The binder, an antibody Fv, covers a surface on the U-box domain of Arabidopsis thaliana U-box domain-containing protein 16 that is formed by one face of a helix and two loops. The patch mixes hydrophobic side chains with polar and charged ones. All structures and binding outcomes described here are computed predictions, not experimental findings.

Target sequence: NIPADFRCPITLELMRDPVVVATGQTYDRESIDLWIQSGHNTCPKTGQVLKHTSLVPNRALKNLIVLWCRDQKIP

Starting design: VH: QVQLQESGPGLVKPSQTLSLTCSFSGFSLDSPFHRLGWIRQPSGKGLEWLAHITYRGNKEYNPSLKSRLTISKDTSKNQVSLKITSVTAADTAVYFCAHTEAGTNKFDYWGQGTLVTVSS VL: DIQMTQSTSSLSASVGDRVTITCRASQSIESRLNWYQQKPGKAVKLLIYYANQLQSGVPSRFSGSGSGTDYTLTISSLQQEDFATYFCQQSGSGAKTFGQGTKLEIK

Computed backbone of the complex, before any changes:
Amino acid sequence: NIPADFRCPITLELMRDPVVVATGQTYDRESIDLWIQSGHNTCPKTGQVLKHTSLVPNRALKNLIVLWCRDQKIP
Amino acid sequence: QVQLQESGPGLVKPSQTLSLTCSFSGFSLDSPFHRLGWIRQPSGKGLEWLAHITYRGNKEYNPSLKSRLTISKDTSKNQVSLKITSVTAADTAVYFCAHTEAGTNKFDYWGQGTLVTVSS
Amino acid sequence: DIQMTQSTSSLSASVGDRVTITCRASQSIESRLNWYQQKPGKAVKLLIYYANQLQSGVPSRFSGSGSGTDYTLTISSLQQEDFATYFCQQSGSGAKTFGQGTKLEIK
Repeated sequence: NIPADFRCPITLELMRDPVVVATGQTYDRESIDLWIQSGHNTCPKTGQVLKHTSLVPNRALKNLIVLWCRDQKIP
Repeated sequence: QVQLQESGPGLVKPSQTLSLTCSFSGFSLDSPFHRLGWIRQPSGKGLEWLAHITYRGNKEYNPSLKSRLTISKDTSKNQVSLKITSVTAADTAVYFCAHTEAGTNKFDYWGQGTLVTVSS
Repeated sequence: DIQMTQSTSSLSASVGDRVTITCRASQSIESRLNWYQQKPGKAVKLLIYYANQLQSGVPSRFSGSGSGTDYTLTISSLQQEDFATYFCQQSGSGAKTFGQGTKLEIK
């Protein structure tokens, strides 16, 4: 039962590498990279055009996910 | 061309399970960007989202109905199915299959709908 | 959940009229609002997304506006084929909620 905050909005799967986009939304890196590679220039969740395509690791969320996985005995 | 076609039983008796199927073409659920979902409309009432399913089988359900809903897919047949258990007259509605791009929450393609009546 | 209210359930107009349909959200939705057209016997059609973006293939007489909690759909010169029911839908997070609809009828 994966917490919603730990799921990528694109895939609904546990994020392996959470990254923050220009709108402040967080996605799994693989998913948002593919979204952008496919020709989209918008944030999927908000619809706003992304001012830039730089992706910033969400280290706090990554740490929470890692701790949650250990507590749930997930590799 | 994205195309969606619903099929269902037409008439279901109270307490039974309602099963619906959506056949689709013009896209593949092998892509992470496509979701299919179900929305219903009781006669003379508004639209109510029920569920959607992703390419890898991840699901979201309307929380008020989650205990009675099961959404599934059969990628080899290009079909998505919905089951609603323990139906009552309140489940009488037109049921629509709809497509959305992942994460956008806009329903850009819909089927024409199939009426299901729950009656003794 | 965010409640979507379309205070007018039906509206009468003539071909050529400018028509506006309103939608109100129970809290600010920051332009994450879609509009749909429904006709009997036909698939529901997405018209407008993100409050003011025209969906591909939709005639330019349709436009959307609004911010915060209050949004409108405008048809600048009503055509015969535009008589239908129109729904708003909030496209933010959580349950995907719709307004109850506004039926546009010929006068």

Numbering is sequential along each chain. In the starting model, the heavy chain contacts the target loop from P9 to E13, helix residues L34 and W35, and H40 and P44 beyond them. Light-chain Y50 lies against target P44, T46 and G47. Each mutant is built on the best design so far, the incumbent, and compared with it.

The first mutant combines heavy-chain R35F, T54Y and R56K. R35 hydrogen-bonds to the backbone of target P9 and I10, R35 and T54 both touch target L12, and R56 forms a salt bridge with target E13. Here the changes lower predicted binding, and the starting design stays. The mutant cannot be placed reliably on the target, so crowding of L12 by two new aromatic rings is only a possible cause.

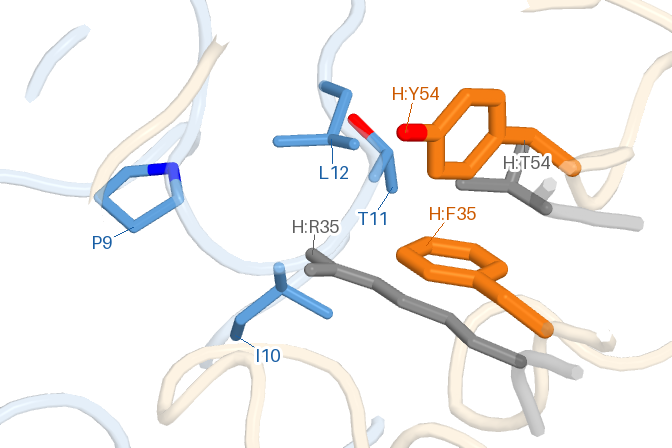
Heavy-chain R35F and T54Y beside target P9, I10, T11 and L12, with old side chains gray, new ones orange and target residues blue. Here and below, any dashes link polar atoms that lie close in one sampled model; the text follows the consensus of the predictions, so the two can differ.

The next mutant carries heavy-chain R35M, Y55H and N58V. R35 makes the backbone bonds just described, and Y55 grazes target T11. N58 touches target L12 and hydrogen-bonds to E13 and the T11 backbone. Swapped into the incumbent, these changes boost predicted binding, and all three are carried forward. V58 rests against target L12 and E13, M35 only brushes L12, and H55 has no stable contact. Nonpolar side chains may suit the surroundings of L12 well enough to offset the lost hydrogen bonds, though no single change can be credited.

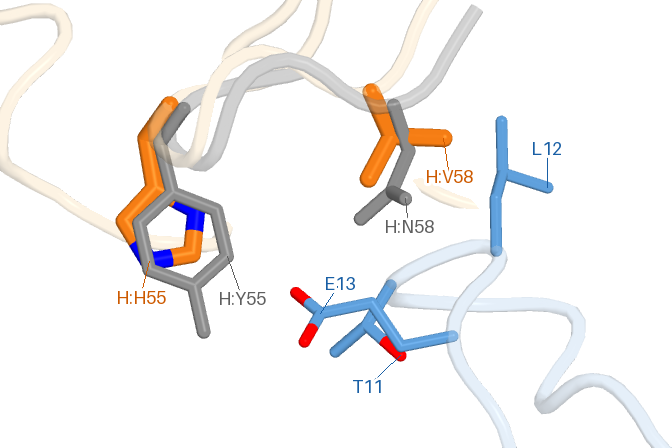
Heavy-chain N58V and Y55H with target T11, L12 and E13.

Heavy-chain E101I and T104M are then paired with light-chain S31N. In the incumbent, E101 lies against target W35 and T104 against target P44, while light-chain S31 has no lasting contact. This variant is predicted to behave much like the incumbent and is not kept. M104 reaches target K45 as well as P44, but I101 leaves W35, and contacts with target I10, L12 and E13 are lost elsewhere. Gains and losses may cancel.

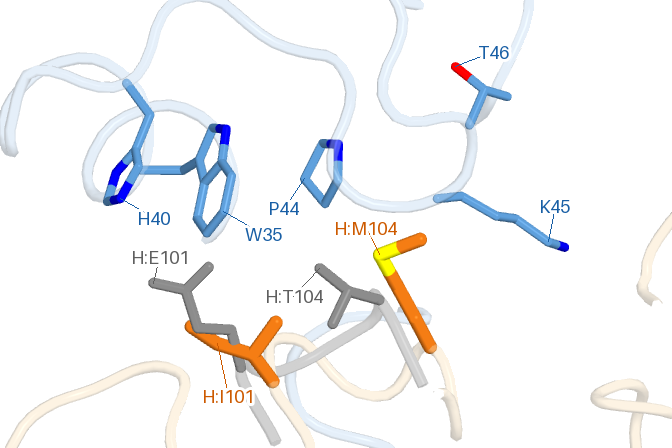
Heavy-chain T104M and E101I with target W35, H40, P44, K45 and T46.

Heavy-chain R56N, T104M and K106I replace, respectively, the salt-bridge partner of target E13, a contact with target P44 and a lysine with no stable target contact. Here the changes lower computed binding and are dropped. N56 still hydrogen-bonds to E13, and M104 spans target W35 and P44. A neutral amide cannot complement a carboxylate's charge as arginine does, making the lost salt bridge a plausible cause.

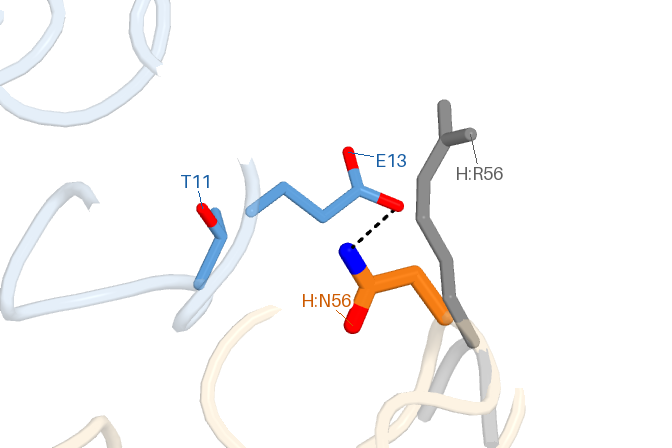
Heavy-chain R56N with target T11 and E13.

Another mutant joins heavy-chain M35Q, T104M and K106V to light-chain Q53T. M35 skims target L12, T104 touches P44, Q53 skims G47, and K106 has no regular partner. Swapped into the incumbent, the set leaves predicted binding essentially unaltered and is not adopted. Q35 hydrogen-bonds to the backbone of target I10, and M104 forms a main-chain hydrogen bond with target P44. The contacts do not explain why these additions bring no gain.

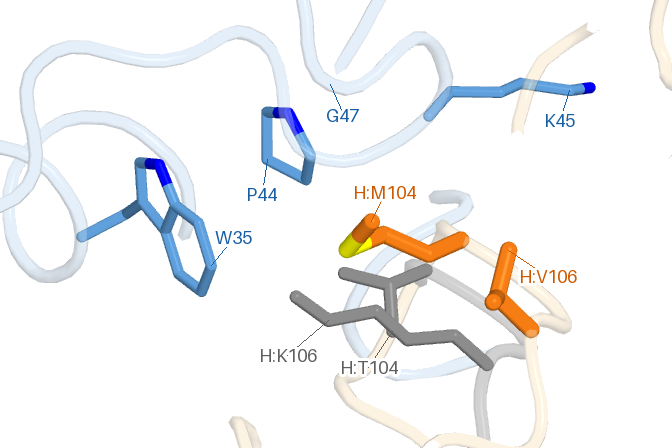
Heavy-chain T104M and K106V with target W35, P44, K45 and G47.

Heavy-chain H34N, H55W, T100L and T104M follow. Of the old residues, only T104 consistently touches the target, at P44. The variant is modelled as a severely compromised binder and is discarded. No dependable bound arrangement emerges. Since T104M also occurs in mutants that match the incumbent, the other changes or their combination are likelier causes, perhaps through altered loop shape.

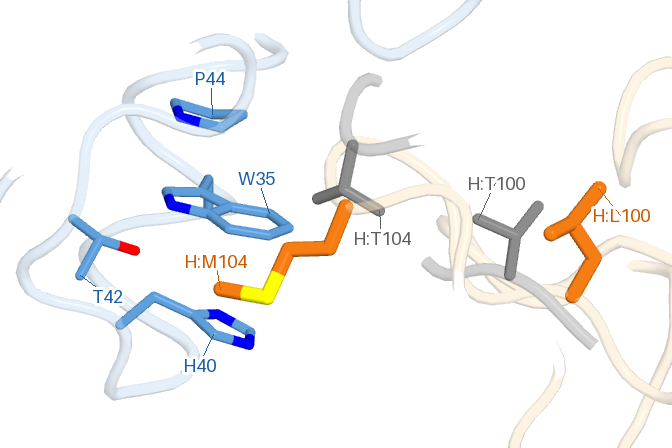
Heavy-chain T104M and T100L with target W35, H40, T42 and P44.

The next changes are heavy-chain F33I, H52Y and E60L. F33 sits against target I10, L34 and W35, H52 grazes target L12, and E60 touches L12 while forming a salt bridge with target R7. Here predicted binding falls sharply, and the incumbent stands. The model finds no convincing placement. Isoleucine lacks phenylalanine's broad ring and leucine cannot pair with a charge, so either loss could contribute, as could the larger residue at position 52.

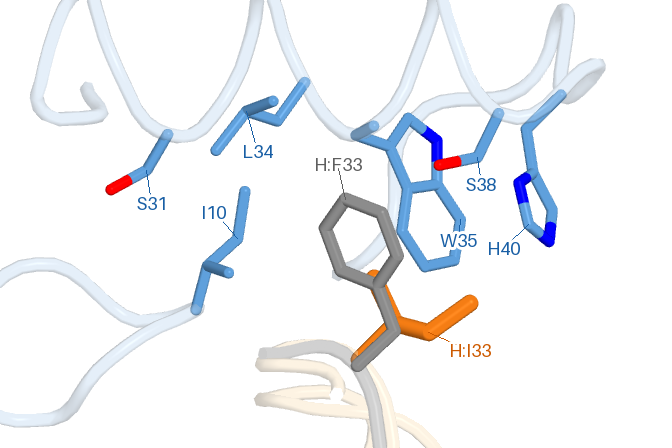
Heavy-chain F33I with target I10, S31, L34, W35, S38 and H40.

Heavy-chain V58F is tested with light-chain R32Q and Y50V. V58 contacts target L12 and E13, R32 lies near the similarly charged target K45, and Y50 touches K45 and T46. Introduced into the incumbent, the changes make little difference to expected binding and are not retained. F58 keeps the same partners, Q32 rests on K45, and V50 keeps only T46. Relief of charge repulsion may balance reduced packing, which includes that of heavy-chain R56 and E60.

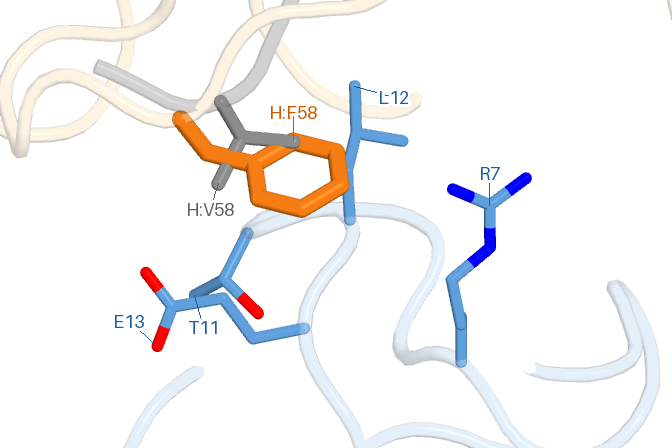
Heavy-chain V58F with target R7, T11, L12 and E13.

Heavy-chain G103W comes with light-chain Y49Q and Y50T. G103 shares a main-chain hydrogen bond with target P9, framework residue Y49 brushes target G47, and Y50 contacts target K45 and T46. This variant behaves in the prediction as a far poorer binder and is set aside. Its position on the target is unresolved. Tryptophan may not fit where glycine lets the backbones approach, and removing both tyrosines may also weaken light-chain packing.

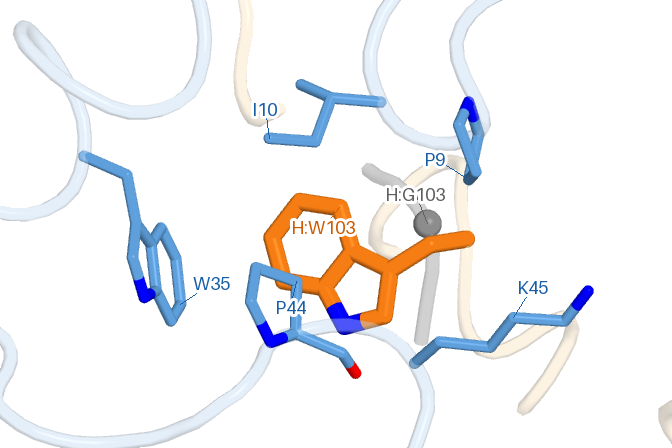
Heavy-chain G103W with target P9, I10, W35, P44 and K45.

Heavy-chain P32M, E101I and T104M replace residues that touch target L34, W35 and P44, respectively. Here the combination greatly lowers predicted binding and is rejected. There is no trustworthy complex to explain the drop. E101I and T104M were tolerated together earlier, which points to P32M or to its combination with them.

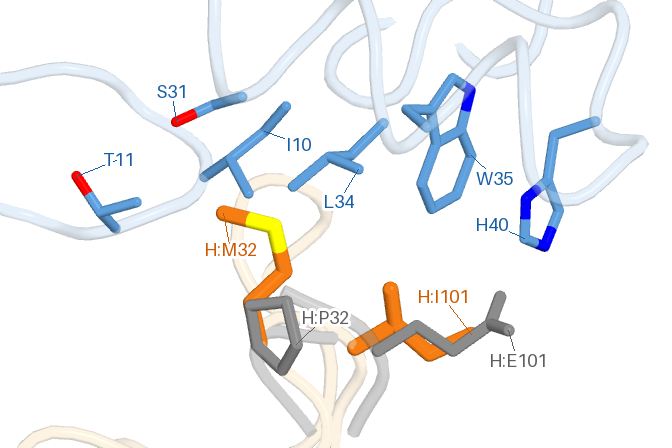
Heavy-chain P32M and E101I with target I10, T11, S31, L34, W35 and H40.

A related mutant carries heavy-chain P32M, L36V and T104M. P32 and T104 again start on target L34 and P44, while L36 has no persistent contact. Swapped into the incumbent, these changes slightly boost predicted binding and are carried forward. M32 reaches target I10 and S31 as well as L34, M104 touches P44 and K45, and V36 stays off the interface. The longer, flexible methionines may cover more surface. P32M is evidently tolerable, so the preceding drop may reflect its pairing with E101I.

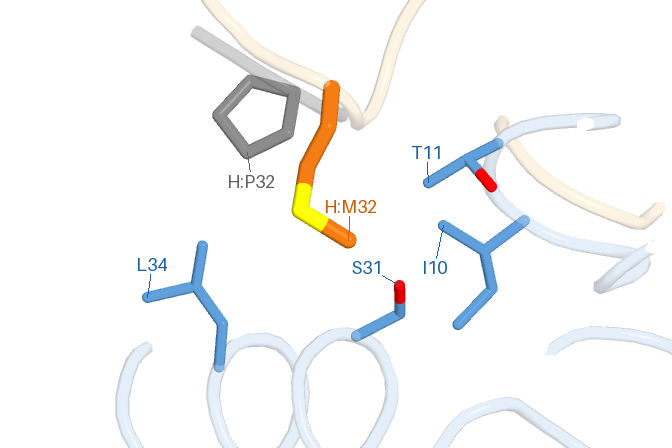
Heavy-chain P32M with target I10, T11, S31 and L34.

Heavy-chain M35Q, T100L and K106I are next combined with light-chain K96F. M35 now rests on target L12, and the other three lack stable contacts. The variant is predicted to be an improved binder and becomes the incumbent. Of the new residues, only Q35 engages the target, bonding to the I10 backbone. Light-chain Y50 regains target G47 and its hydrogen bond to the P44 backbone, while heavy-chain M104 shifts from P44 to target W35. Because Q35 made the same bond earlier without a net gain, the new hydrophobic residues may help indirectly by positioning the loops.

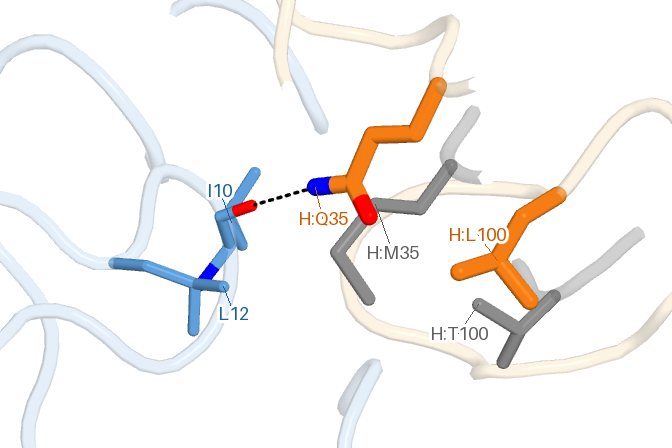
Heavy-chain M35Q and T100L with target I10 and L12.

Heavy-chain H34N is then tried with light-chain R32K and S91A. Only R32 has a consistent contact, against the positively charged target K45. Here the changes lower modelled binding and are not kept. K32 preserves both the contact and the like-charge pairing, and the other two still have no target partner. Several heavy-chain contacts rearrange, but they do not clearly explain the loss.

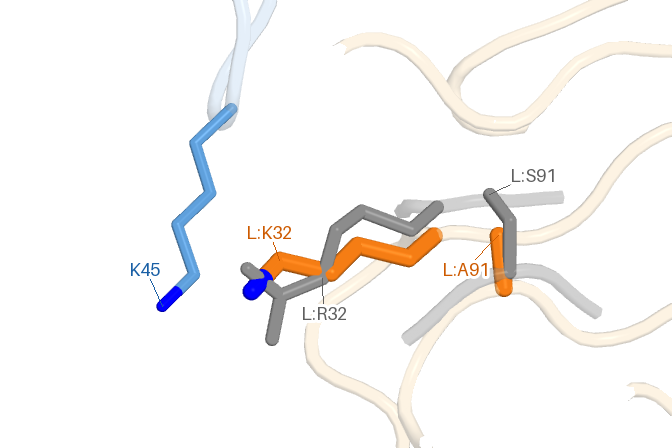
Light-chain R32K and S91A with target K45.

Heavy-chain S31N is made alone, replacing a serine with no sustained target contact. Swapped into the incumbent, the change boosts predicted binding and is kept. N31 has no stable contact either, but neighbouring heavy-chain M32 now touches target W35. The gain belongs to this one change and is probably indirect, perhaps through the conformation of the loop.

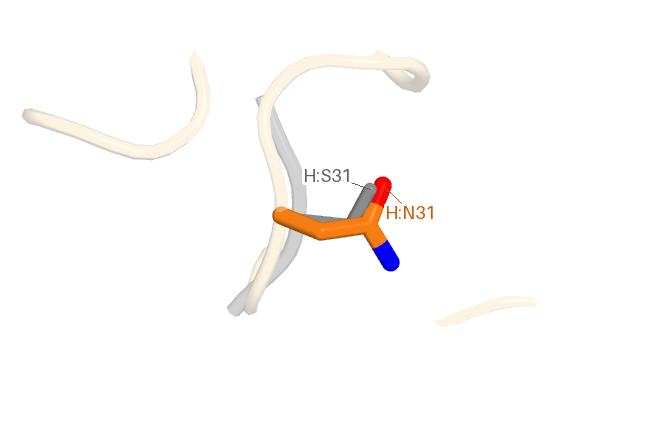
Heavy-chain S31N, with no target residue near enough to be drawn.

This mutant is the best design overall and is predicted to bind far better than the start, although its modelled interface is only moderately confident. It carries heavy-chain S31N, P32M, R35Q, L36V, Y55H, N58V, T100L, T104M and K106I, together with light-chain K96F.

Final design: VH: QVQLQESGPGLVKPSQTLSLTCSFSGFSLDNMFHQVGWIRQPSGKGLEWLAHITHRGVKEYNPSLKSRLTISKDTSKNQVSLKITSVTAADTAVYFCAHLEAGMNIFDYWGQGTLVTVSS VL: DIQMTQSTSSLSASVGDRVTITCRASQSIESRLNWYQQKPGKAVKLLIYYANQLQSGVPSRFSGSGSGTDYTLTISSLQQEDFATYFCQQSGSGAFTFGQGTKLEIK

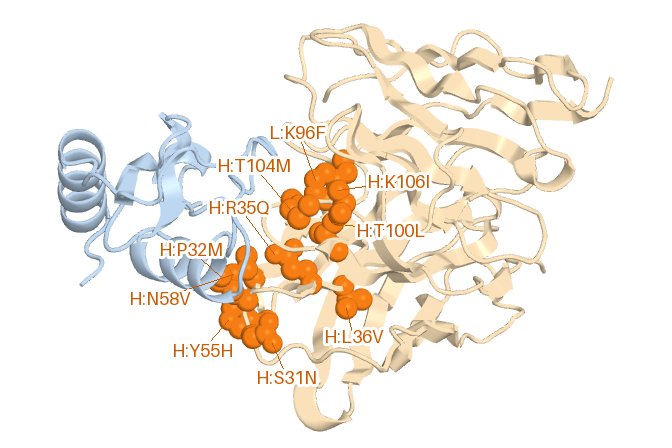
The final complex, with the target pale blue, the binder pale orange and side chains that differ from the start as orange spheres.

For this target, the predictions favor hydrophobic cover over I10, L34 and W35, supplied by methionine at heavy-chain 32 and 104 and phenylalanine at heavy-chain 33. They also favor complementary charges, with heavy-chain R56 facing target E13 and heavy-chain E60 facing target R7, while E60 and the compact heavy-chain T54 lie against target L12. Heavy-chain Q35 and light-chain Y50 provide hydrogen bonds to the target backbone at I10 and P44, although neither appears indispensable. Residues without direct contact matter too, and asparagine at heavy-chain 31 is the only preference shown in isolation.

The predictions disfavor combinations that remove either salt bridge, shrink heavy-chain F33, put aromatic rings at heavy-chain 35 and 54, or replace heavy-chain G103 with a bulky residue. Heavy-chain H34N, and heavy-chain E101I alongside P32M, also occur only in mutants with poorer predicted binding. Each of these cautions rests on changes made in groups.